The starting design was an 80-residue helical minibinder modelled against the phosphohistidine phosphatase SixA from Succinatimonas.

Target sequence: MIIIIMRHGQAAFCGADRELTADGVDEVKKTARNLCAHYSIKAILSSPKTRAVQTANAVKEALVRNNSAKIEILGDLTPSGEPDLCFDYINAKFAEKSNDAIVLISHIPLVQKMVEYACPKAEIPLFVTGSAFILEETDGRFTAKAFFTPSSEIFLD

Starting design: SLSKKEEEEKERGKKYFQKYFKEWLEEFGKLYKDDSENILQDRAMIYADKRANELKKSKNSDKKLLDELEQVKKFMEDLV

In silico complex, binder last:
């Protein structure tokens, strides 16, 4: 199973629940197109923060026409979330394993912590806004596959 | 919207963030001198979280520092 850990796009500085800037929307659209070109996405899980939901919407808009993946809000994906709870939820919900991908839309520091939890020996780049780290899960083991930014695609194996 | 108690906690967290972030920026600026201020803020949040988790695991941890770092993290939650 492919697990894609994505940080939301650039957000405005004002407001209690900050929204993506126009540049932030453009960032996440670029990353979303590249993700959909390489991976078959079957589910999108998002932090409840507006900037994350807007990023999830950009991923959904980039899906191929026959893809019916839905966005689900997961409170464990907020900045204060815990990686073990996030992966426990995924394992319970997606017990039937496939080669399809699940996209998680979250924030610093949790995006860093989730990659570290799954792959403690991996060198983890700083998640810039709109970036995504791609993991493959096989029999409870994770492999670091790629790191995408709005401007680059870096394959790690 | 935030309650009055939540607003007061965020103001304390902002004070501690300004105290610790100034110190961390001096060190980060030496190590990451080409990084923008927004990137250095992201590094500060990662560092604050990592440090707080280390203190939670220590039996004889500095509980005052842990409390202050948790308030920094709470303040920064809306920035990340």
């Amino acid at each position: 199973m492919i697990i894609i850990i994505m940080r939301h796009g650039q957000a405005a500085f004002c407001g209690a629940d900050r929204e993506l800037t126009a540049d932030g929307v453009d960032e996440v659209k670029k990353t979303a197109r590249n993700l959909c070109a390489h991976y078959s996405i079957k589910a999108i899980l998002s932090s409840p923060k507006t900037r994350a939901v807007q990023t999830a919407n950009a991923v959904k808009e980039a899906l191929v026409r026959n893809n019916s993946a839905k966005i689900e809000i997961l409170g464990d994906l907020t900045p204060s979330g815990e990686p073990d709870l996030c992966f426990d939820y995924i394992n319970a919900k997606f017990a039937e394993k496939s080669n399809d991908a699940i996209v998680l839309i979250s924030h610093i520091p949790l995006v860093q912590k989730m990659v570290e939890y799954a792959c403690p020996k991996a060198e983890i780049p700083l998640f810039v806004t709109g970036s995504a780290f791609i993991l493959e899960e096989t029999d409870g083991r994770f492999t670091a596959k790629a790191f995408f930014t709005p401007s680059s695609e870096i394959f790690l194996d | 919207s935030l309650s009055k108690k939540e607003e007061e906690e965020k103001e304390r967290g902002k004070k501690y963030f300004q105290k610790y972030f100034k110190e961390w920026l001096e060190e980060f600026g030496k190590l990451y001198k080409d990084d923008s201020e927004n990137i250095l803020q992201d590094r500060a949040m990662i560092y604050a979280d990592k440090r707080a988790n280390e203190l939670k695991k220590s039996k004889n941890s500095d509980k005052k520092l842990l409390d202050e770092l948790e308030q920094v993290k709470k303040f920064m939650e809306d920035l990340v």

Binder helix 2 lay across a hydrophobic patch, with I39 and R43 against target L126, M45 against target I108 and P109, and I46 against target I108 and Q112. Binder D42 and D49 formed salt bridges with target R7 and K113, respectively. At the binder's C-terminus, the backbone of residues 77 to 80 hydrogen-bonded to target R51, R18 and H8.

All structures and effects on binding here were computed, not measured. Each variant was built on the incumbent, the best design so far, and compared with it.

## Variant 1: D78G

With D78G, predicted target binding was enhanced. This helix 3 position kept its backbone hydrogen bond to target R18, which needs no side chain. Binder E77 switched its backbone bond from target R51 to R18, and binder D42 gained packing on target L126, while binder L79 lost its bond to R18 and binder V80 left target P79. Glycine's flexibility may have let the tail settle differently. The variant became the incumbent.

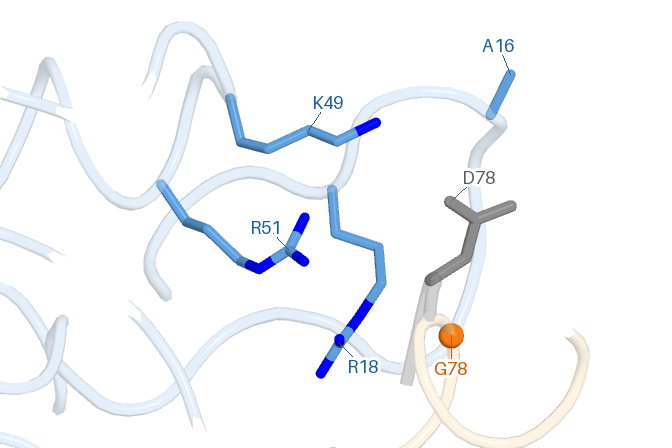
Binder D78G near target R18 and R51, with the old side chain gray, the new one orange and target residues blue. Each close-up shows one of several predicted models, with close polar atoms joined by dashes; the discussion ignores those that don't recur across predictions.

## Variant 2: R43I, I46L, K50Y

Together, R43I, I46L and K50Y greatly weakened predicted affinity, leaving no reliable pose. In helix 2, R43 had packed on target L126 and I46 on target I108 and Q112, while K50 grazed target E116. Even leucine for isoleucine changes side-chain shape, but no single substitution could be blamed.

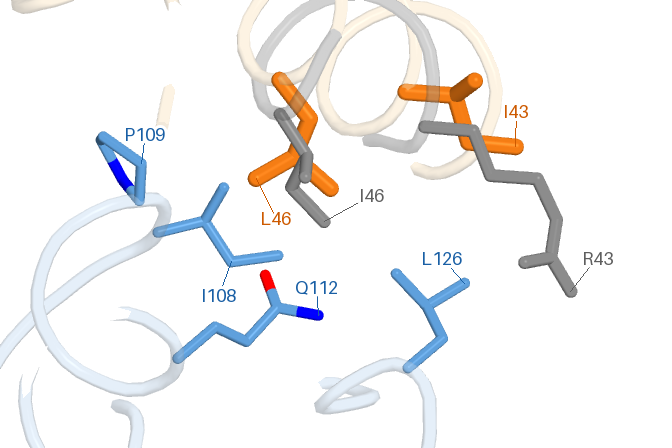
Binder I46L and R43I with target I108, P109, Q112 and L126.

## Variant 3: K56R

K56R against the incumbent gave the incumbent the advantage in predicted binding. Neither lysine nor arginine at this helix 2 position touched the target consistently, so the contacts did not explain the loss.

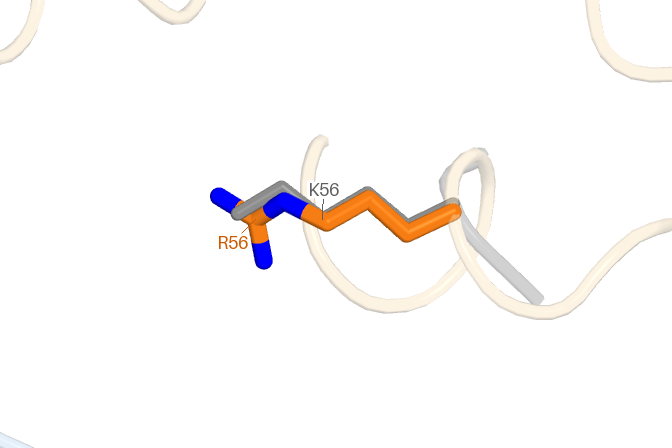
Binder K56R, with no target residue close enough to draw.

## Variant 4: R43F, N53H, E77W

Per the model, R43F, N53H and E77W probably lowered affinity sharply, and no dependable pose emerged. Binder R43 had rested on target L126, N53 had brushed target K113, and E77 had packed on target P79 while its backbone bonded to target R18. Rigid rings may have fitted poorly, though their effects could not be separated.

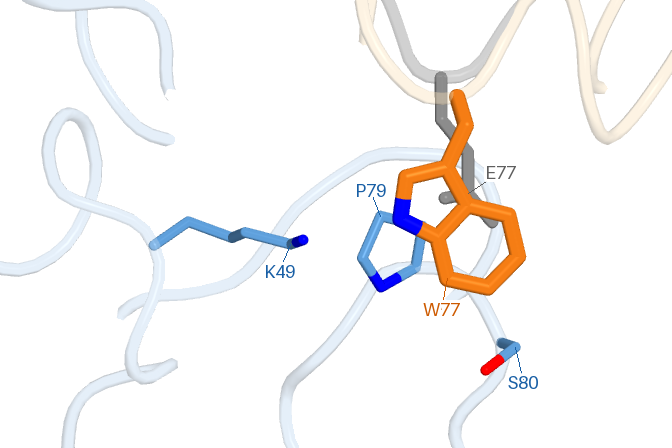
Binder E77W with target K49, P79 and S80.

## Variant 5: R43F, M45W, G78Q

On this prediction, R43F, M45W and G78Q would make binding far weaker. The binder could not be placed with confidence. Aromatic rings replaced the flexible chains lying on target L126, I108 and P109, and glutamine replaced the glycine beside target R18. Crowding at any of these sites was plausible.

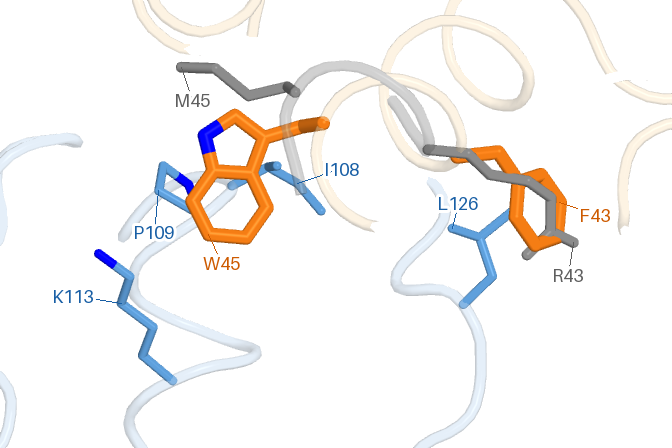
Binder M45W and R43F with target I108, P109, K113 and L126.

## Variant 6: W24F

Relative to the incumbent, W24F made the predicted interaction stronger. Neither residue at this helix 1 position had a steady target contact. The smaller ring may have suited the binder's own packing, but the interface offered no explanation. W24F joined D78G in the incumbent.

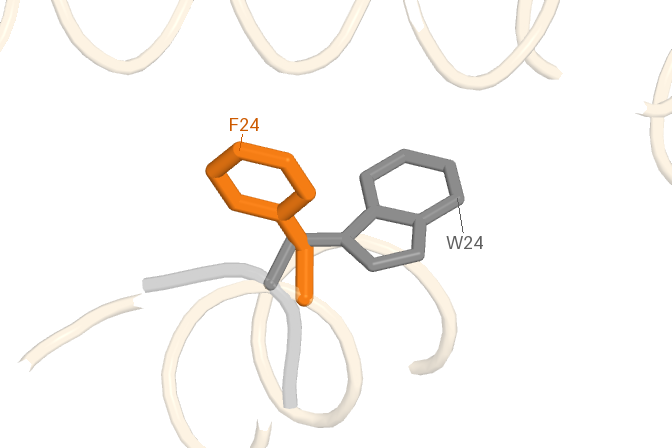
Binder W24F, with no target residue within drawing range.

## Variant 7: D42N, E77I, L79M

With D42N, E77I and L79M, predicted binding was greatly diminished and the pose became uncertain. The substitutions removed the charge paired with target R7, put a branched hydrophobe where E77 met target P79, and altered L79, which only skimmed target F13 and R18. The lost salt bridge was a natural suspect, although this variant could not isolate it.

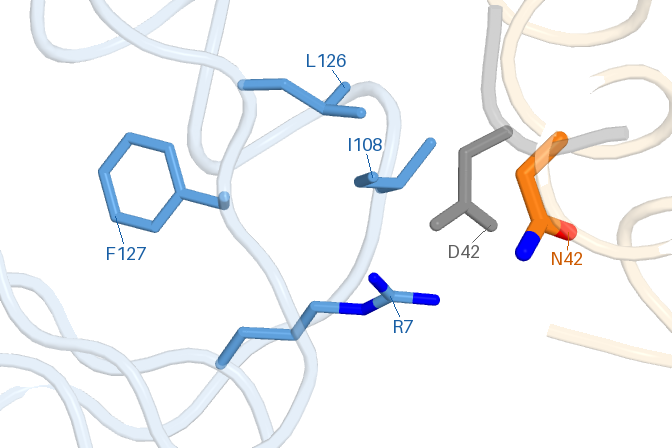
Binder D42N, laid onto the earlier design's pose, with target R7, I108, L126 and F127.

## Variant 8: D42L

D42L severely weakened predicted affinity, and the model found no convincing pose. Binder D42 had both paired with target R7 and packed on target I108 and L126. Leucine might suit those hydrophobic neighbours, but it offers arginine no charge partner.

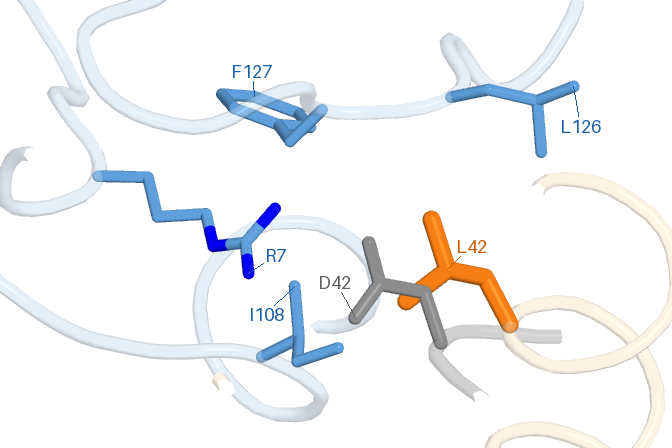
Binder D42L with target R7, I108, L126 and F127.

## Variant 9: D42N

Between D42N and the incumbent, predicted binding favored the incumbent by a wide margin, again with no reliable pose for the variant. Asparagine nearly matches aspartate in size and can still hydrogen-bond, but it is neutral. Alongside D42L, this suggested that target R7 needed a negative charge opposite it. D42N alone could also have accounted for variant 7.

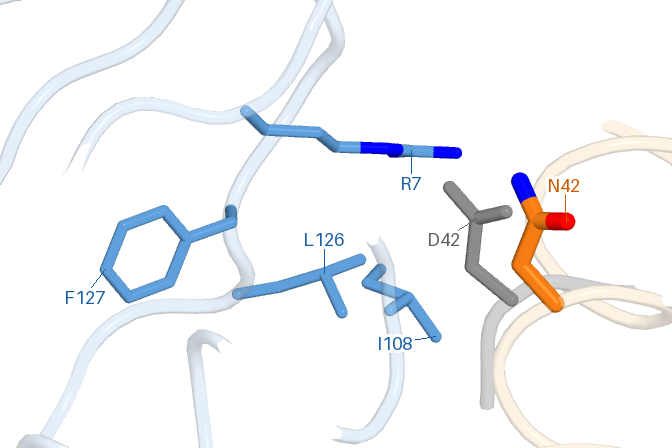
Binder D42N overlaid on the earlier design's pose, beside target R7, I108, L126 and F127.

## Variant 10: V80W

According to the model, V80W probably reduced affinity greatly. The binder's last residue traded a backbone hydrogen bond to target R7 for bonds to target H8, R51 and H107, and packed on target I108. Binder E77 and L79 also gained backbone bonds. However, binder M45 and I46 lost their packing on I108, and binder D49 its packing on target K113. The bulky ring seemed to gain local contacts at the expense of helix 2.

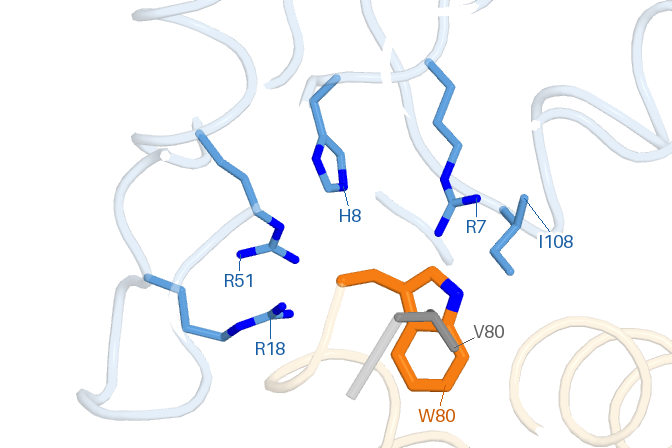
Binder V80W with target R7, H8, R18, R51 and I108.

## Variant 11: E77F

E77F was expected to make binding much weaker. Phenylalanine extended this position's packing from target P79 to target S80 and P109, but the backbone bond to target R18 disappeared. Binder I46 also came off target I108, and binder D49 lost its packing on target K113. Again, new contacts at the tail may have unsettled helix 2.

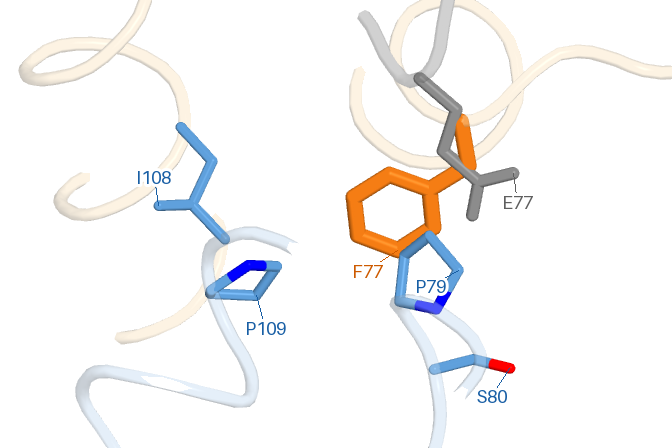
Binder E77F with target P79, S80, I108 and P109.

## Variant 12: M45P, K50M, G78D

Compared with the incumbent, M45P, K50M and G78D made the predicted interaction far weaker, with no trustworthy pose. Proline, a helix breaker, replaced the methionine on target I108 and P109. K50M removed a salt bridge that this incumbent made with target E116, and G78D reversed the earlier gain beside target R18. Each could have contributed.

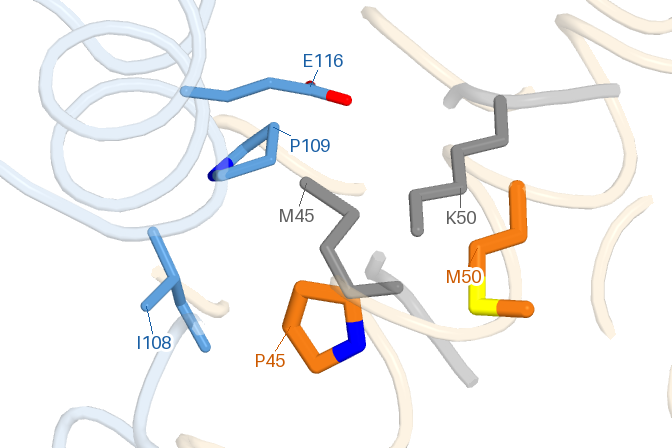
Binder M45P and K50M with target I108, P109 and E116.

## Variant 13: E77R

With E77R, predicted binding fell steeply. Arginine still packed on target P79 but, like phenylalanine, lost the backbone bond to target R18. Binder V80 gained contact with target I108 while binder M45 lost it. Both replacements were larger than glutamate and lacked its negative charge, so either feature may have mattered near the target's arginines.

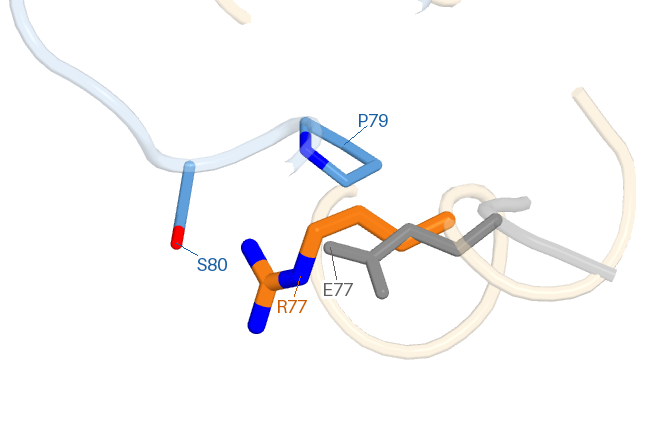
Binder E77R with target P79 and S80.

## Variant 14: I46Y, N53Q, G78W

The combination of I46Y, N53Q and G78W greatly weakened predicted affinity and gave no settled pose. Large rings replaced both the isoleucine on target I108 and Q112 and the glycine beside target R18, whereas N53 had only grazed target K113. Excess bulk was a possible cause, but was not isolated.

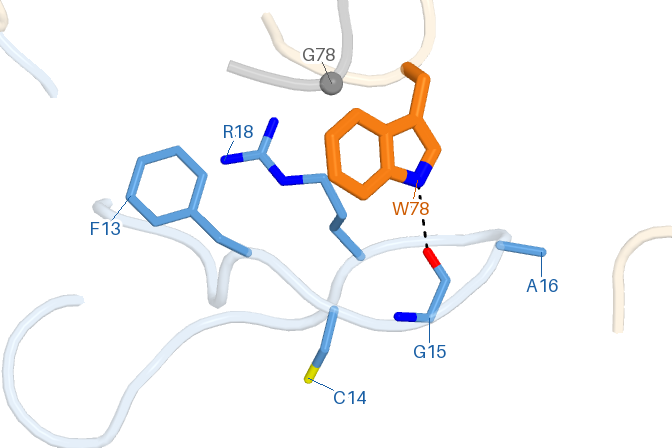
Binder G78W with target F13, C14, G15, A16 and R18.

## Variant 15: D49V

Set against the incumbent, D49V came out far behind in predicted binding and could not be docked confidently. Binder D49 had packed on target P109 and K113 and formed a salt bridge with the latter. Valine cannot pair with lysine and is a modest helix former, so the lost charge, perhaps with local strain, was a likely cause.

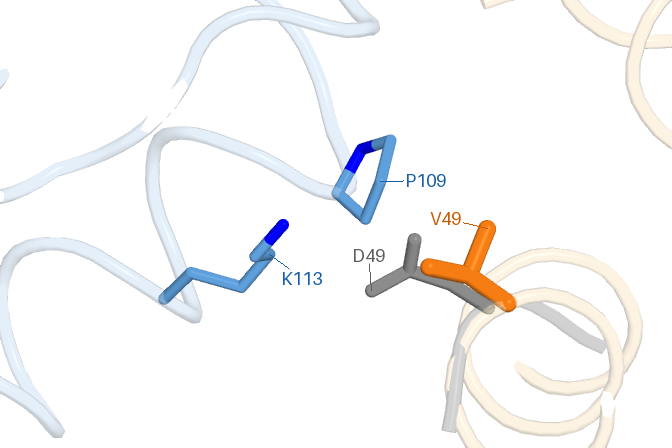
Binder D49V with target P109 and K113.

## Variant 16: D42Y, I46V, N53Y

Per the model, D42Y, I46V and N53Y probably cut affinity drastically, leaving the pose unresolved. Tyrosine removed the charge facing target R7, valine shortened the side chain on target I108 and Q112, and another tyrosine added bulk near target K113. The earlier single substitutions suggested that losing binder D42 could have sufficed.

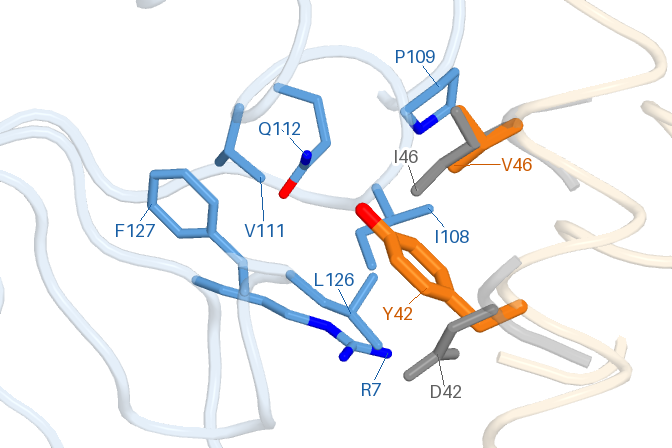
Binder D42Y and I46V, laid onto the earlier design's pose, with target R7, I108, Q112 and L126.

## Variant 17: L2M, A44L, V72A

On this prediction, L2M, A44L and V72A would make binding stronger. These positions, in the N-terminal loop, helix 2 and helix 3 respectively, had no persistent target contact before or after. Repacking within the binder was conceivable, but the contacts neither explained the gain nor singled out a substitution. All three were kept.

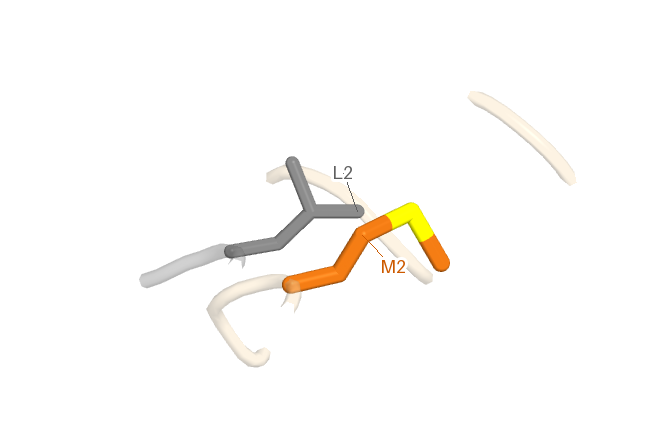
Binder L2M, with no target residue near enough to show.

## What the target wants

The best design overall was variant 17, carrying L2M, W24F, A44L, V72A and D78G. Its predicted binding was far better than the start's, and its interface was modelled with confidence.

Final design: SMSKKEEEEKERGKKYFQKYFKEFLEEFGKLYKDDSENILQDRLMIYADKRANELKKSKNSDKKLLDELEQAKKFMEGLV

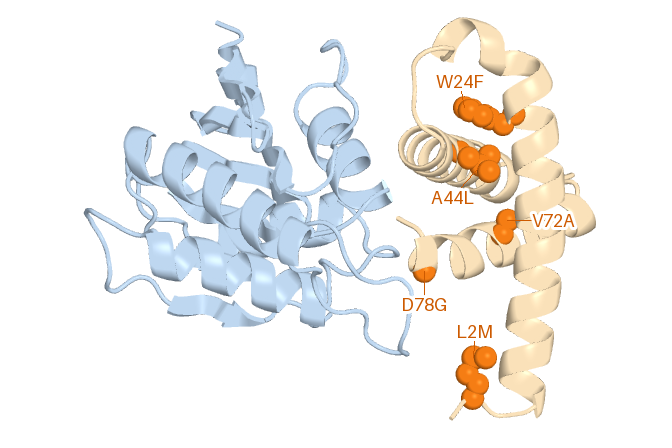
The final complex, with the target pale blue, the binder pale orange and side chains that differ from the start as orange spheres.

The predictions favored a helix with aspartates at binder positions 42 and 49, facing target R7 and K113. Around them, binder I39, R43, M45 and I46 supplied aliphatic packing on target L126, I108, P109 and Q112. Keeping these side chains looked prudent, although I39 was never varied and the others changed only in combinations.

At the tail, the predictions favored glutamate at binder position 77 against target P79, glycine at 78, and valine over tryptophan at 80, with the backbones of 77 and 80 bonding to target R18. They argued against neutralizing either aspartate, or adding tail bulk that loosened helix 2 from target I108. Apart from D78G, the predicted gains came from positions without steady target contact, so the rest of the binder was also worth varying.